# Exploring an antibody interface with a DUF4325 protein

The target is a DUF4325 domain-containing protein from unclassified Methanosarcinaceae: MSSIEKINLANEISPVLFIRESAMELFEKIELNSAKEIVVDFQEINFMSRAFAHEYVVQRRKCSKKISEIHLSKDMEKMIEIVSK

The starting binder is an antibody Fv: VH: EVQLVESGGGLVQPGGSLRLSCVASGLTVSASAMSWVRQAPGKGLEWVSAISSFGGITYYSDSVKGRFTISRDSSMNTLYLQMDSLRVEDTAVYFCARLLGLYGDGINFRDAFLPYWGQGTLVTVSS VL: QSVVTQPPSVSAAPGQKVTISCSGGSFNIGSNKVSWYQQLPGTAPKLLIYDDRNRPSGIPDRFSGSKSGTSATLDITGLQTGDEADYYCGTGDSSRKSLVFGGGTKLTVL

Backbone model:
């Protein structure tokens, strides 16, 4: 039976997503979680650097779990799209 | 998948020095927050030191501050604990551990926990 | 209050439930998330619970954690002889930028 868990990034990390090591640690913690699906909630994120966004995408591709995102701003959606190329 | 292997323990006289090593596989030490935790014979766990993932910010318990130095070497994928001015009460098994505590440029002790541990190396301080 | 206390020992029969408490103060348990560790004899600690109540992958659901105020508990149901170990709670200390562990609890399964 699959389970879903939501992770709020502003609470788990900071409203400012700046360094790639934070994205690496985020996914290390995601892989520890017993849930099979993780919803990453971008509510109240004020800034996301290109370095964080790129590492987030790298880690998401390697992740064994199903990952989805909610509450991305338009600017954050564009950033993720750009670094995904 | 993550493995941490400590070495460098042994017998040393009070006032002496030792350097402990922790070789990692399955993680990149230079990009990972790491911690040392010790356990005196027959006693509980005591946190010793930590180093952050970004910026290499170091933290020490009051019992070791000024005597111990945590560091790492990216080329060897190794965490170190340099222990100087050793005391009998420093006698313990020393564990290397991965520390997760998500934060921008340091360790967020509000959220910190230790998901992976080595098997430890014994330090005995005795005259 | 920075000292985090646990009962020194608990015991119960196989199949039963035990509760291990972890008591602290406002600057440790009251302000920081709690984790729990199992240490089998002669081995390194192993993570059982993080973020007060979350089980890492591979930990059975008969282990559960909770926190209220300055206290946390670990519940173990369906006790097995293989659960005999020392159990530690761990948490941050907001006043000292540090981690602190409880004194540990020896579980005996009779």
């Amino acid at each position: 039976m699959s389970s879903i868990e939501k992770i709020n990034l502003a609470n788990e990390i900071s409203p400012v997503l700046f360094i790639r090591e934070s994205a690496m640690e985020l996914f290390e913690k995601i892989e520890l979680n017993s849930a099979k699906e993780i919803v990453v909630d971008f509510q109240e994120i004020n800034f996301m650097s290109r370095a964080f966004a790129h590492e987030y995408v790298v880690q998401r591709r390697k992740c064994s779990k199903k990952i989805s995102e909610i509450h991305l701003s338009k600017d954050m959606e564009k950033m993720i799209e750009i670094v995904s190329k | 998948e993550v493995q941490l292997v400590e070495s460098g323990g042994g017998l040393v006289q009070p006032g002496g020095s030792l350097r402990l090593s922790c070789v990692a596989s399955g993680l990149t030490v230079s990009a990972s927050a790491m911690s040392w935790v010790r356990q005196a014979p027959g006693k509980g766990l005591e946190w010793v030191s930590a180093i952050s993932s970004f910026g290499g910010i170091t933290y020490y318990s009051d019992s070791v501050k000024g005597r111990f130095t945590i560091s790492r070497d990216s080329s060897m994928n190794t965490l170190y604990l340099q222990m100087d001015s050793l005391r009998v009460e420093d006698t313990a098994v020393y564990f290397c551990a991965r520390l997760l505590g998500l934060y921008g440029d340091g360790i967020n002790f509000r959220d910190a926990f230790l998901p992976y541990w080595g098997q430890g190396t014994l330090v005995t301080v005795s005259s | 209050q920075s000292v985090v206390t646990q009962p020194p020992s608990v015991s119960a029969a196989p199949g039963q439930k035990v509760t291990i408490s972890c008591s602290g103060g406002s600057f440790n348990i009251g302000s920081n998330k709690v984790s729990w560790y199992q240490q089998l004899p002669g081995t390194a600690p192993k993570l059982l619970i993080y973020d007060d109540r979350n089980r890492p992958s591979g930990i059975p659901d008969r282990f559960s954690g909770s926190k209220s105020g300055t206290s946390a508990t670990l519940d173990i149901t369906g006790l097995q002889t293989g659960d005999e170990a020392d159990y530690y709670c761990g948490t941050g200390d907001s006043s000292r930028k540090s981690l602190v562990f409880g004194g540990g609890t020896k579980l005996t399964v009779l």

Numbering runs sequentially along each chain. Binder residues are labelled heavy or light, and unlabelled residues belong to the target. All structures and binding outcomes here are computed, not measured.

The site centres on a helical surface with acidic E21, E25 and E28, basic K29 and hydrophobic L32. At the start, the third heavy-chain loop, CDR-H3, lays heavy L100, L102, F113 and P115 against it. Heavy R98 forms a salt bridge with E28, and light D51 with K29. Each mutant is compared with the baseline, the best design so far.

## Heavy S53T+G104K+D111N, light D51A

Heavy S53 touches E21 and hydrogen-bonds to E25, heavy G104 grazes I19 and S22, and heavy D111 grazes E12. Light D51 pairs with K29. Once these replacements are made, the predicted interaction is severely undermined.

No reliable pose emerges. Losing the K29 salt bridge may contribute, although the other replacements could matter as much.

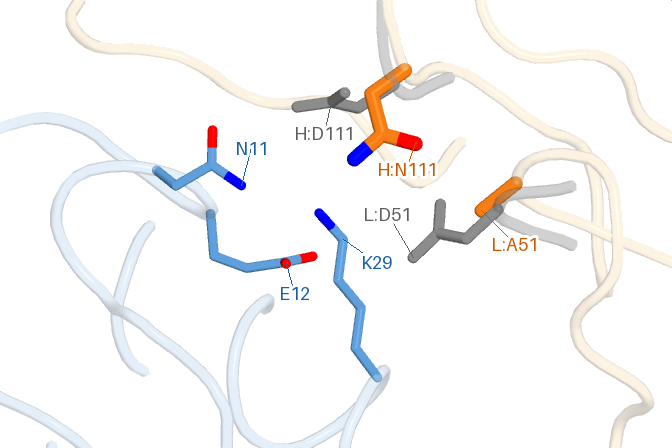
Heavy D111N and light D51A near N11, E12 and K29, with old side chains gray, new ones orange and target residues blue. Each close-up shows one of several predicted models, with close polar atoms joined by dashes; the discussion ignores those that don't recur across predictions.

## Heavy F54P+G101D+D111E

Heavy F54 rests on I19 and E21, while heavy G101 and D111 skim E25 and E12, respectively. The computed call is far worse.

The antibody docks differently: heavy P54 has no stable contact, heavy D101 brushes F18, and heavy E111 pairs with target R50. An acid introduced beside E25 may disfavor the original arrangement.

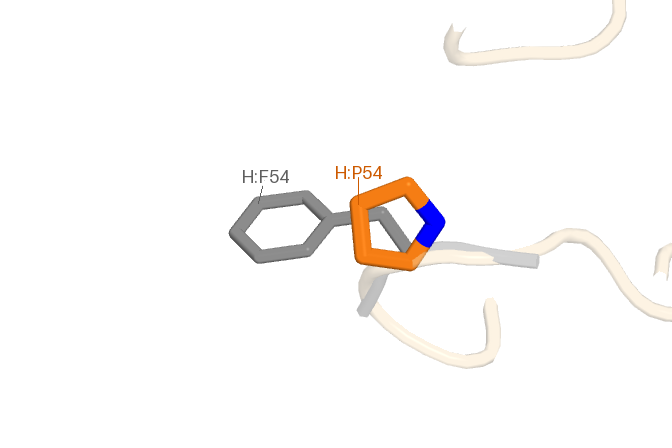
Heavy F54P, with the old binder overlaid on the new pose and no target residue near enough to draw.

## Heavy R98Y+L102N, light Y50T

Heavy R98 pairs with E28, heavy L102 nestles among E12, I13, E25 and L26, and light Y50 lies against K29. Introduce this set and you get a steep decline in predicted binding.

The model cannot place the antibody with confidence, plausibly because a salt bridge and nonpolar packing are removed together.

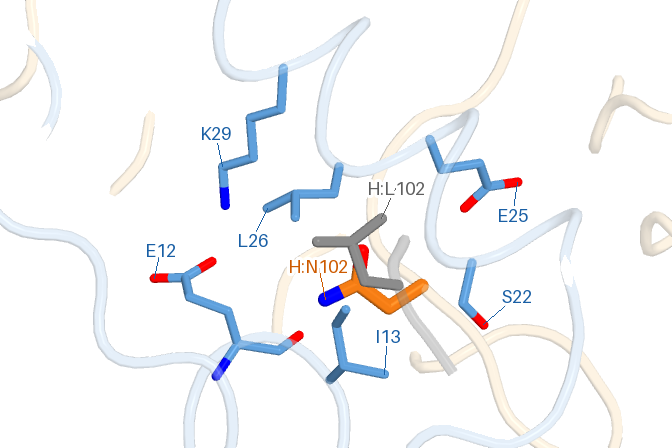
Heavy L102N overlaid on the baseline pose, among E12, I13, E25 and L26.

## Heavy L99Y+L100N, light Y50T+N54K

Heavy L100 sits against E25 and E28, and light Y50 against K29. Light N54 grazes E5, and heavy L99 has no lasting contact. When these replacements are introduced, the modelled complex is much weaker.

The pose is uncertain. Glutamate and lysine have hydrocarbon stems beneath their charged tips, which heavy N100 and light T50 may cover poorly.

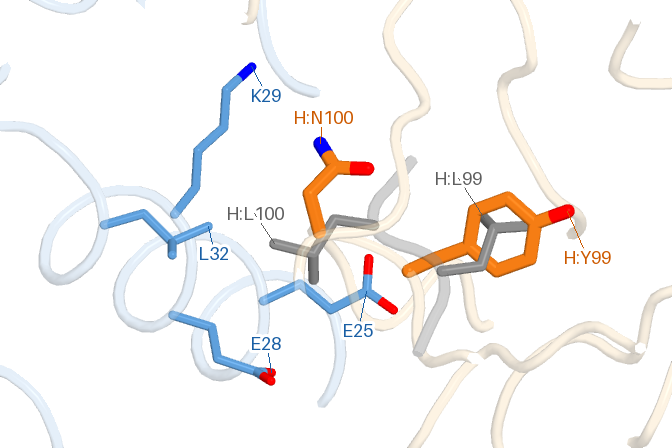
Heavy L99Y+L100N overlaid on the baseline pose, beside E25, E28, K29 and L32.

## Heavy D111Y, light D51G+R55P

Heavy D111 skims E12, light D51 bridges to K29, and light R55 brushes L32 and S34. This mutant is classified as strongly affinity-reducing in the prediction.

There is no dependable structure to inspect. K29 again loses its acidic partner, and glycine and proline could also reshape the light-chain loop.

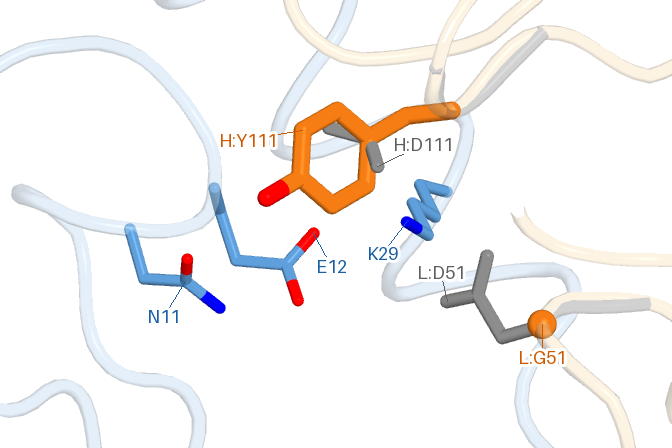
Heavy D111Y and light D51G overlaid on the baseline pose, near N11, E12 and K29.

## Heavy A31N+R98N+L100M

Heavy A31 touches M24, heavy R98 pairs with E28, and heavy L100 covers E25 and E28. The combination greatly weakens predicted binding.

The antibody finds no convincing placement. Removing a positive charge opposite the acidic helix is one likely cause.

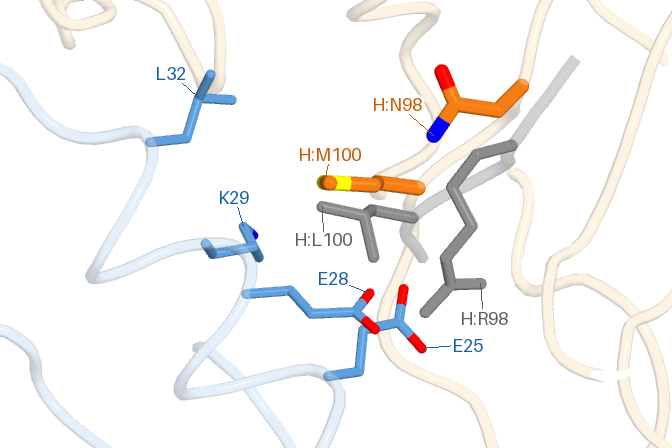
Heavy R98N+L100M beside E25, E28, K29 and L32.

## Heavy F54A+Y103S+D111N

Heavy F54 lies on I19 and E21, heavy Y103 grazes I13 and S22, and heavy D111 just reaches E12. Once these replacements are made, the predicted interaction is strengthened, and this mutant becomes the baseline.

Heavy A54 keeps the E21 contact, heavy S103 makes a backbone hydrogen bond to S22, and heavy N111 bonds to the E12 backbone. Light S57 gains a bond to the N33 backbone, while heavy L102 leaves E12. Asparagine can donate a hydrogen bond and removes a negative charge near E12, which may help. Yet heavy D111N was also in the first mutant, so it does not guarantee a gain.

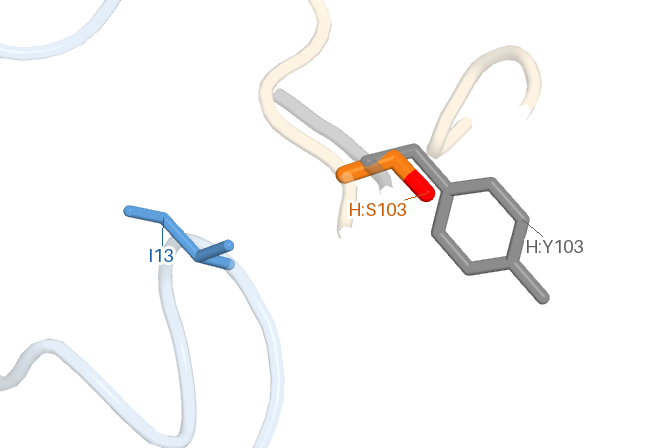
Heavy Y103S beside I13.

## Heavy R98L+L102F+R110S

In this baseline, heavy R98 bridges to E25 and E28, heavy L102 contacts I13, E25 and L26, and heavy R110 skims N11. Introduce these replacements and the expected result is a sharp decline in binding.

No trustworthy pose results. Losing the arginines probably reduces attraction to the acidic surface, and phenylalanine may crowd the leucine's niche.

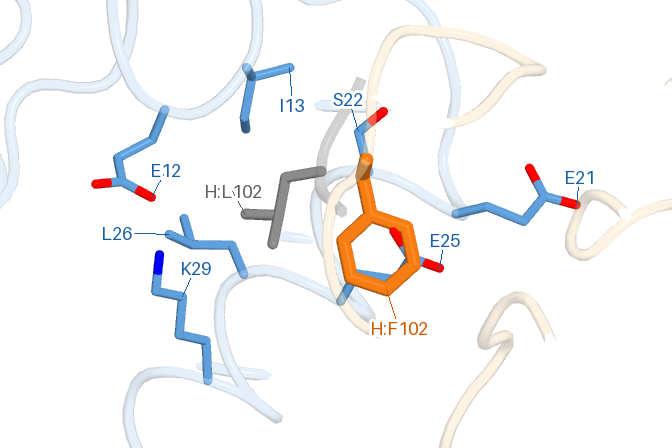
Heavy L102F overlaid on the baseline pose, among I13, S22, E25 and L26.

## Heavy A31G+G101I+L102M, light R53K

Heavy A31 and G101 lightly touch E21 and E25, respectively. Heavy L102 sits against I13, E25 and L26, and light R53 has no stable partner. When this set is introduced, the modelled complex is about as tight as before, and the baseline stays.

Heavy M102 contacts E25, L26 and K29, while the hydrogen bonds from heavy S53 and S103 disappear. Flexible, nonpolar methionine seems an acceptable stand-in for leucine here.

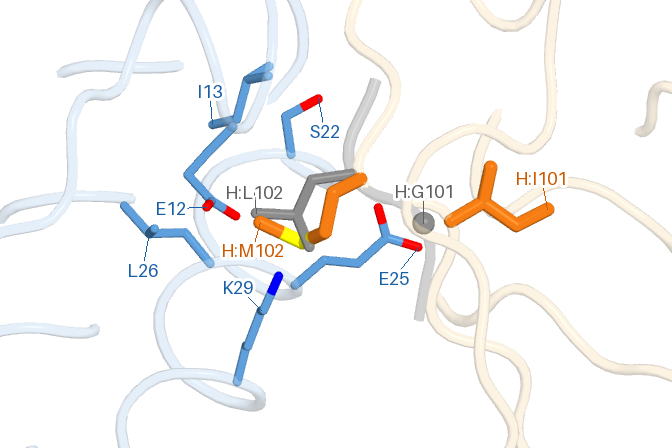
Heavy G101I+L102M near I13, E25, L26 and K29.

## Heavy S53R+A54F+S103R+N111G

Heavy S53 and A54 touch E21. Hydrogen bonds link heavy S53 to E25, heavy S103 to S22 and heavy N111 to E12. The predicted classification is affinity-reducing.

Heavy R53 gains a salt bridge with E25, heavy F54 touches E21 and heavy R103 leans on I13, but heavy G111 loses contact. The lost CDR-H3 hydrogen bonds may outweigh the new charge pair.

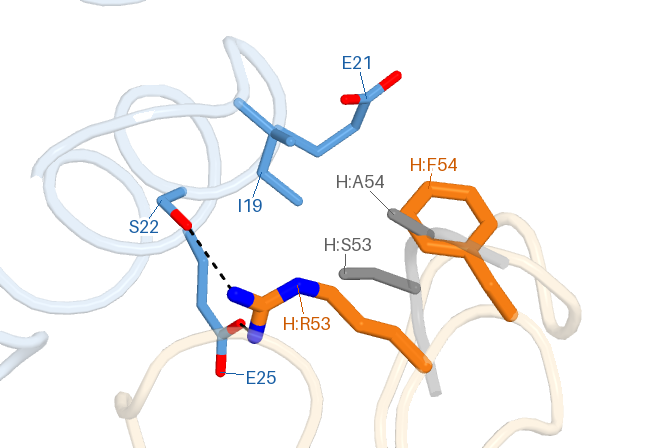
Heavy S53R+A54F near I19, E21, S22 and E25.

## Heavy L100I+L102H+S103T, light R55K

Heavy L100 covers E25, E28 and K29, and heavy L102 covers I13, E25 and L26. Heavy S103 bonds to S22, and light R55 to S34. Together the replacements weaken computed binding.

Heavy I100 and light K55 keep their partners. Heavy H102 shifts to I19 and makes a backbone bond to E25, heavy T103 loses the S22 bond, and heavy S53 and A54 leave E21. A polar ring may seat the loop less well than leucine does.

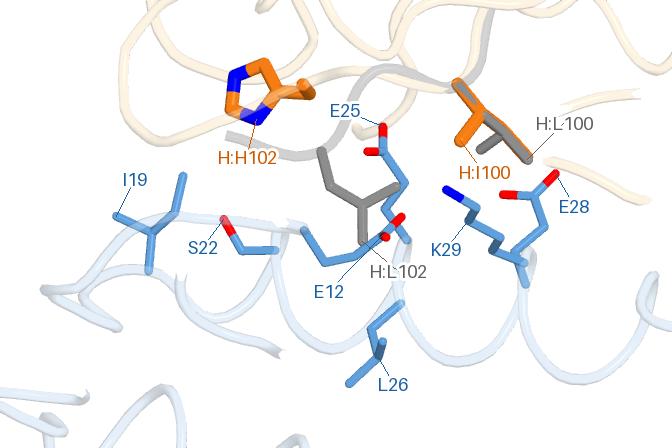
Heavy L100I+L102H near I19, E25, E28 and K29.

## Heavy R98K+G104Q+F113W

Heavy R98 pairs with E25 and E28, heavy G104 grazes I13, I19 and S22, and heavy F113 covers K29 and L32. Once these replacements are made, the modelled interaction is undermined.

Heavy K98 and W113 retain those partners, and heavy Q104 adds packing against I13, F18 and I19 and bonds to the V16 and F18 backbone. However, heavy S103, heavy N111 and light Y50 lose hydrogen bonds. Accommodating the larger side chains may cost more than it earns.

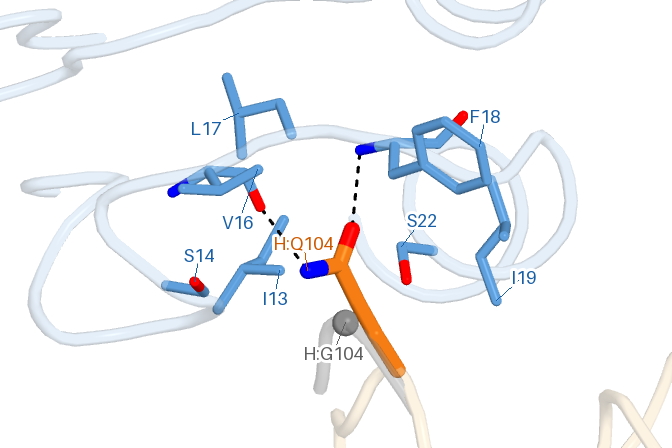
Heavy G104Q beside I13, V16, F18 and I19.

## Heavy L100I+F113S, light Y50E

Heavy L100 touches E25, E28 and K29. Heavy F113 and light Y50 both cover K29 and L32, and the tyrosine bonds to N33. The predicted call is far worse.

Light E50 forms a salt bridge with K29, but heavy S113 disengages and heavy I100 leaves E25. A charge pair apparently cannot make up for the lost packing.

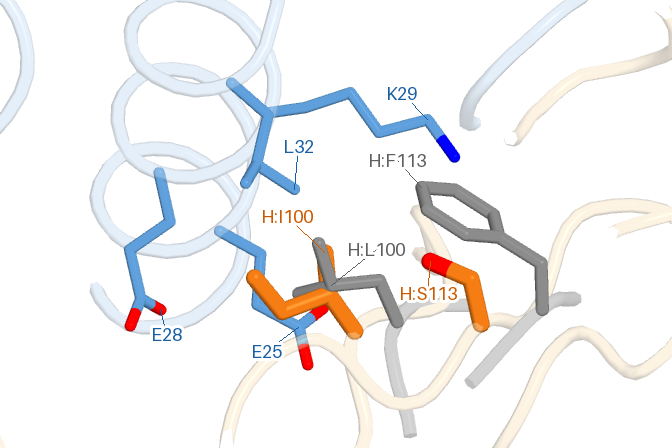
Heavy L100I+F113S beside E25, E28, K29 and L32.

## Heavy R110A+Y116D, light S57Q

Heavy R110 brushes N11, heavy Y116 brushes E28 and L32, and light S57 bonds to the backbone of L32 and N33. Introduce this set and predicted binding declines.

Both heavy positions lose contact, and light Q57 keeps only the L32 bond. Light R53 gains a salt bridge with E5, but heavy R98 loses its bridge to E25. A more negative CDR-H3 may contribute, though the contacts single out no cause.

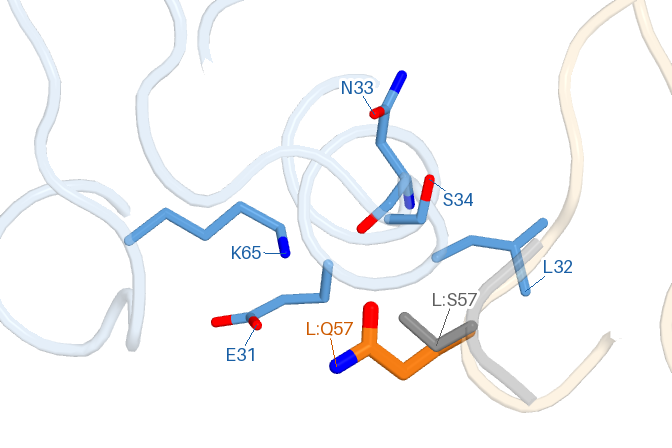
Light S57Q near L32, N33 and S34.

## Heavy G104D+G106S+F113M+Y116F

Heavy F113 covers K29 and L32. Heavy G104 skims I13, I19 and S22, heavy Y116 skims E28 and L32, and heavy G106 has no lasting contact. When these replacements are introduced, the predicted complex is tighter, and this mutant becomes the baseline.

Heavy M113 rests on K29, while the other new residues make little or no contact. Heavy G101 and L102 gain backbone hydrogen bonds to E25 as heavy S53 loses its own. Heavy L102 trades I13 for E21, which heavy A54 releases. The benefit may be indirect, from the loop settling around E25.

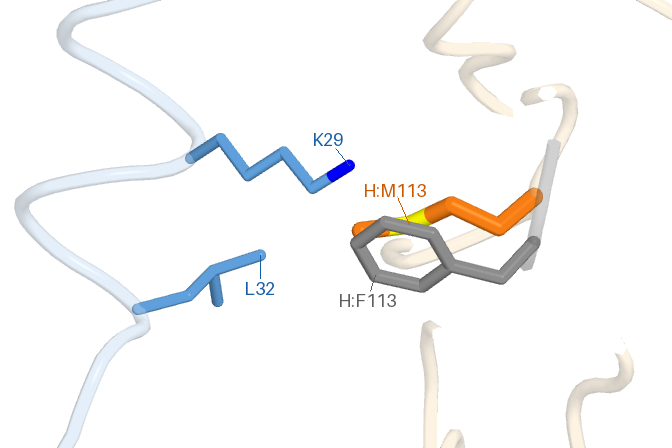
Heavy F113M beside K29 and L32.

## Heavy S53G+L99I+S103R+N111A

Heavy S53 touches E21 and heavy L99 grazes E25. Heavy S103 now bonds to the I13 backbone, and heavy N111 to that of E12. The prediction classes this mutant as strongly affinity-reducing.

None of the new residues holds a stable contact, and heavy L102 leaves E21. Losing the bonds to the target backbone is a plausible explanation.

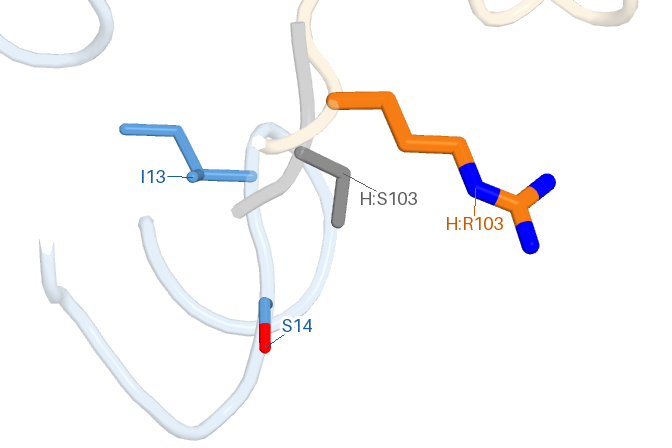
Heavy S103R near I13 and S14.

## Heavy L100Y+D105Q, light Y50D+D51M

Heavy L100, light Y50 and light D51 all engage K29, with the leucine also touching E25 and the tyrosine bonding to N33. Heavy D105 brushes I19. These replacements greatly weaken expected binding.

The pose is unresolved, perhaps because the packing and the salt bridge around K29 are disturbed at once.

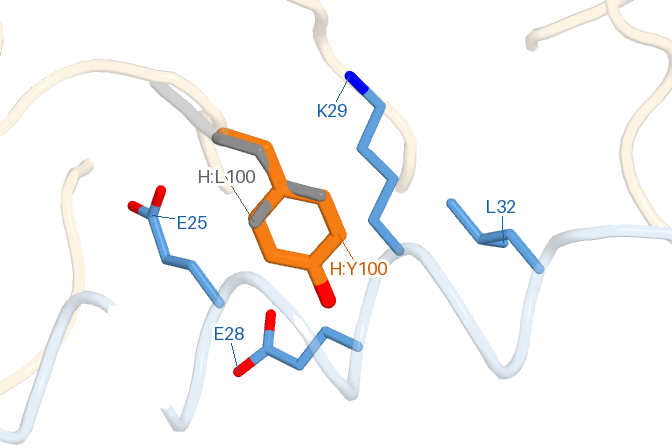
Heavy L100Y overlaid on the baseline pose, beside E25, E28, K29 and L32.

## The resulting design

The best design carries heavy F54A+Y103S+G104D+G106S+D111N+F113M+Y116F and an unchanged light chain. It has a confidently modelled interface and is predicted to bind far better than the start.

Its sequence is: VH: EVQLVESGGGLVQPGGSLRLSCVASGLTVSASAMSWVRQAPGKGLEWVSAISSAGGITYYSDSVKGRFTISRDSSMNTLYLQMDSLRVEDTAVYFCARLLGLSDDSINFRNAMLPFWGQGTLVTVSS VL: QSVVTQPPSVSAAPGQKVTISCSGGSFNIGSNKVSWYQQLPGTAPKLLIYDDRNRPSGIPDRFSGSKSGTSATLDITGLQTGDEADYYCGTGDSSRKSLVFGGGTKLTVL

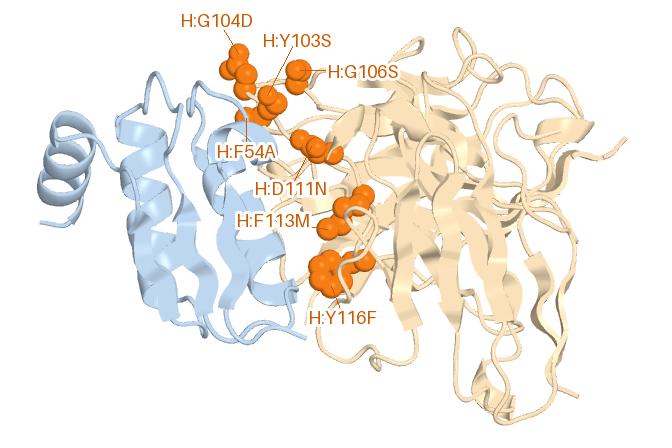
The final complex, with the target pale blue, the binder pale orange and side chains that differ from the start as orange spheres.

## What this target wants from a binder

Every mutant combines several replacements, so preferences at single positions are inferences.

Along the acidic helix, the predictions favor arginine at heavy 98 to pair with E25 and E28, leucine at heavy 100, and leucine or perhaps methionine at heavy 102. The backbone of heavy G101 and L102 supplies further bonds to E25.

Around K29 and L32, they favor nonpolar cover from methionine or phenylalanine at heavy 113 and tyrosine at light 50, with light D51 providing the countercharge. Heavy P115, never varied, rests on L32, and light S57 bonds to its backbone.

Beside E12 and I13, they favor small, neutral side chains that hydrogen-bond to the target backbone: serine at heavy 103 and asparagine at heavy 111.

They disfavor removing the charges at heavy 98 or light 51, putting polar or aromatic residues at heavy 100 or 102, and placing arginine at heavy 103. Mutants that gain a salt bridge while giving up established packing or hydrogen bonds also fare worse in the predictions.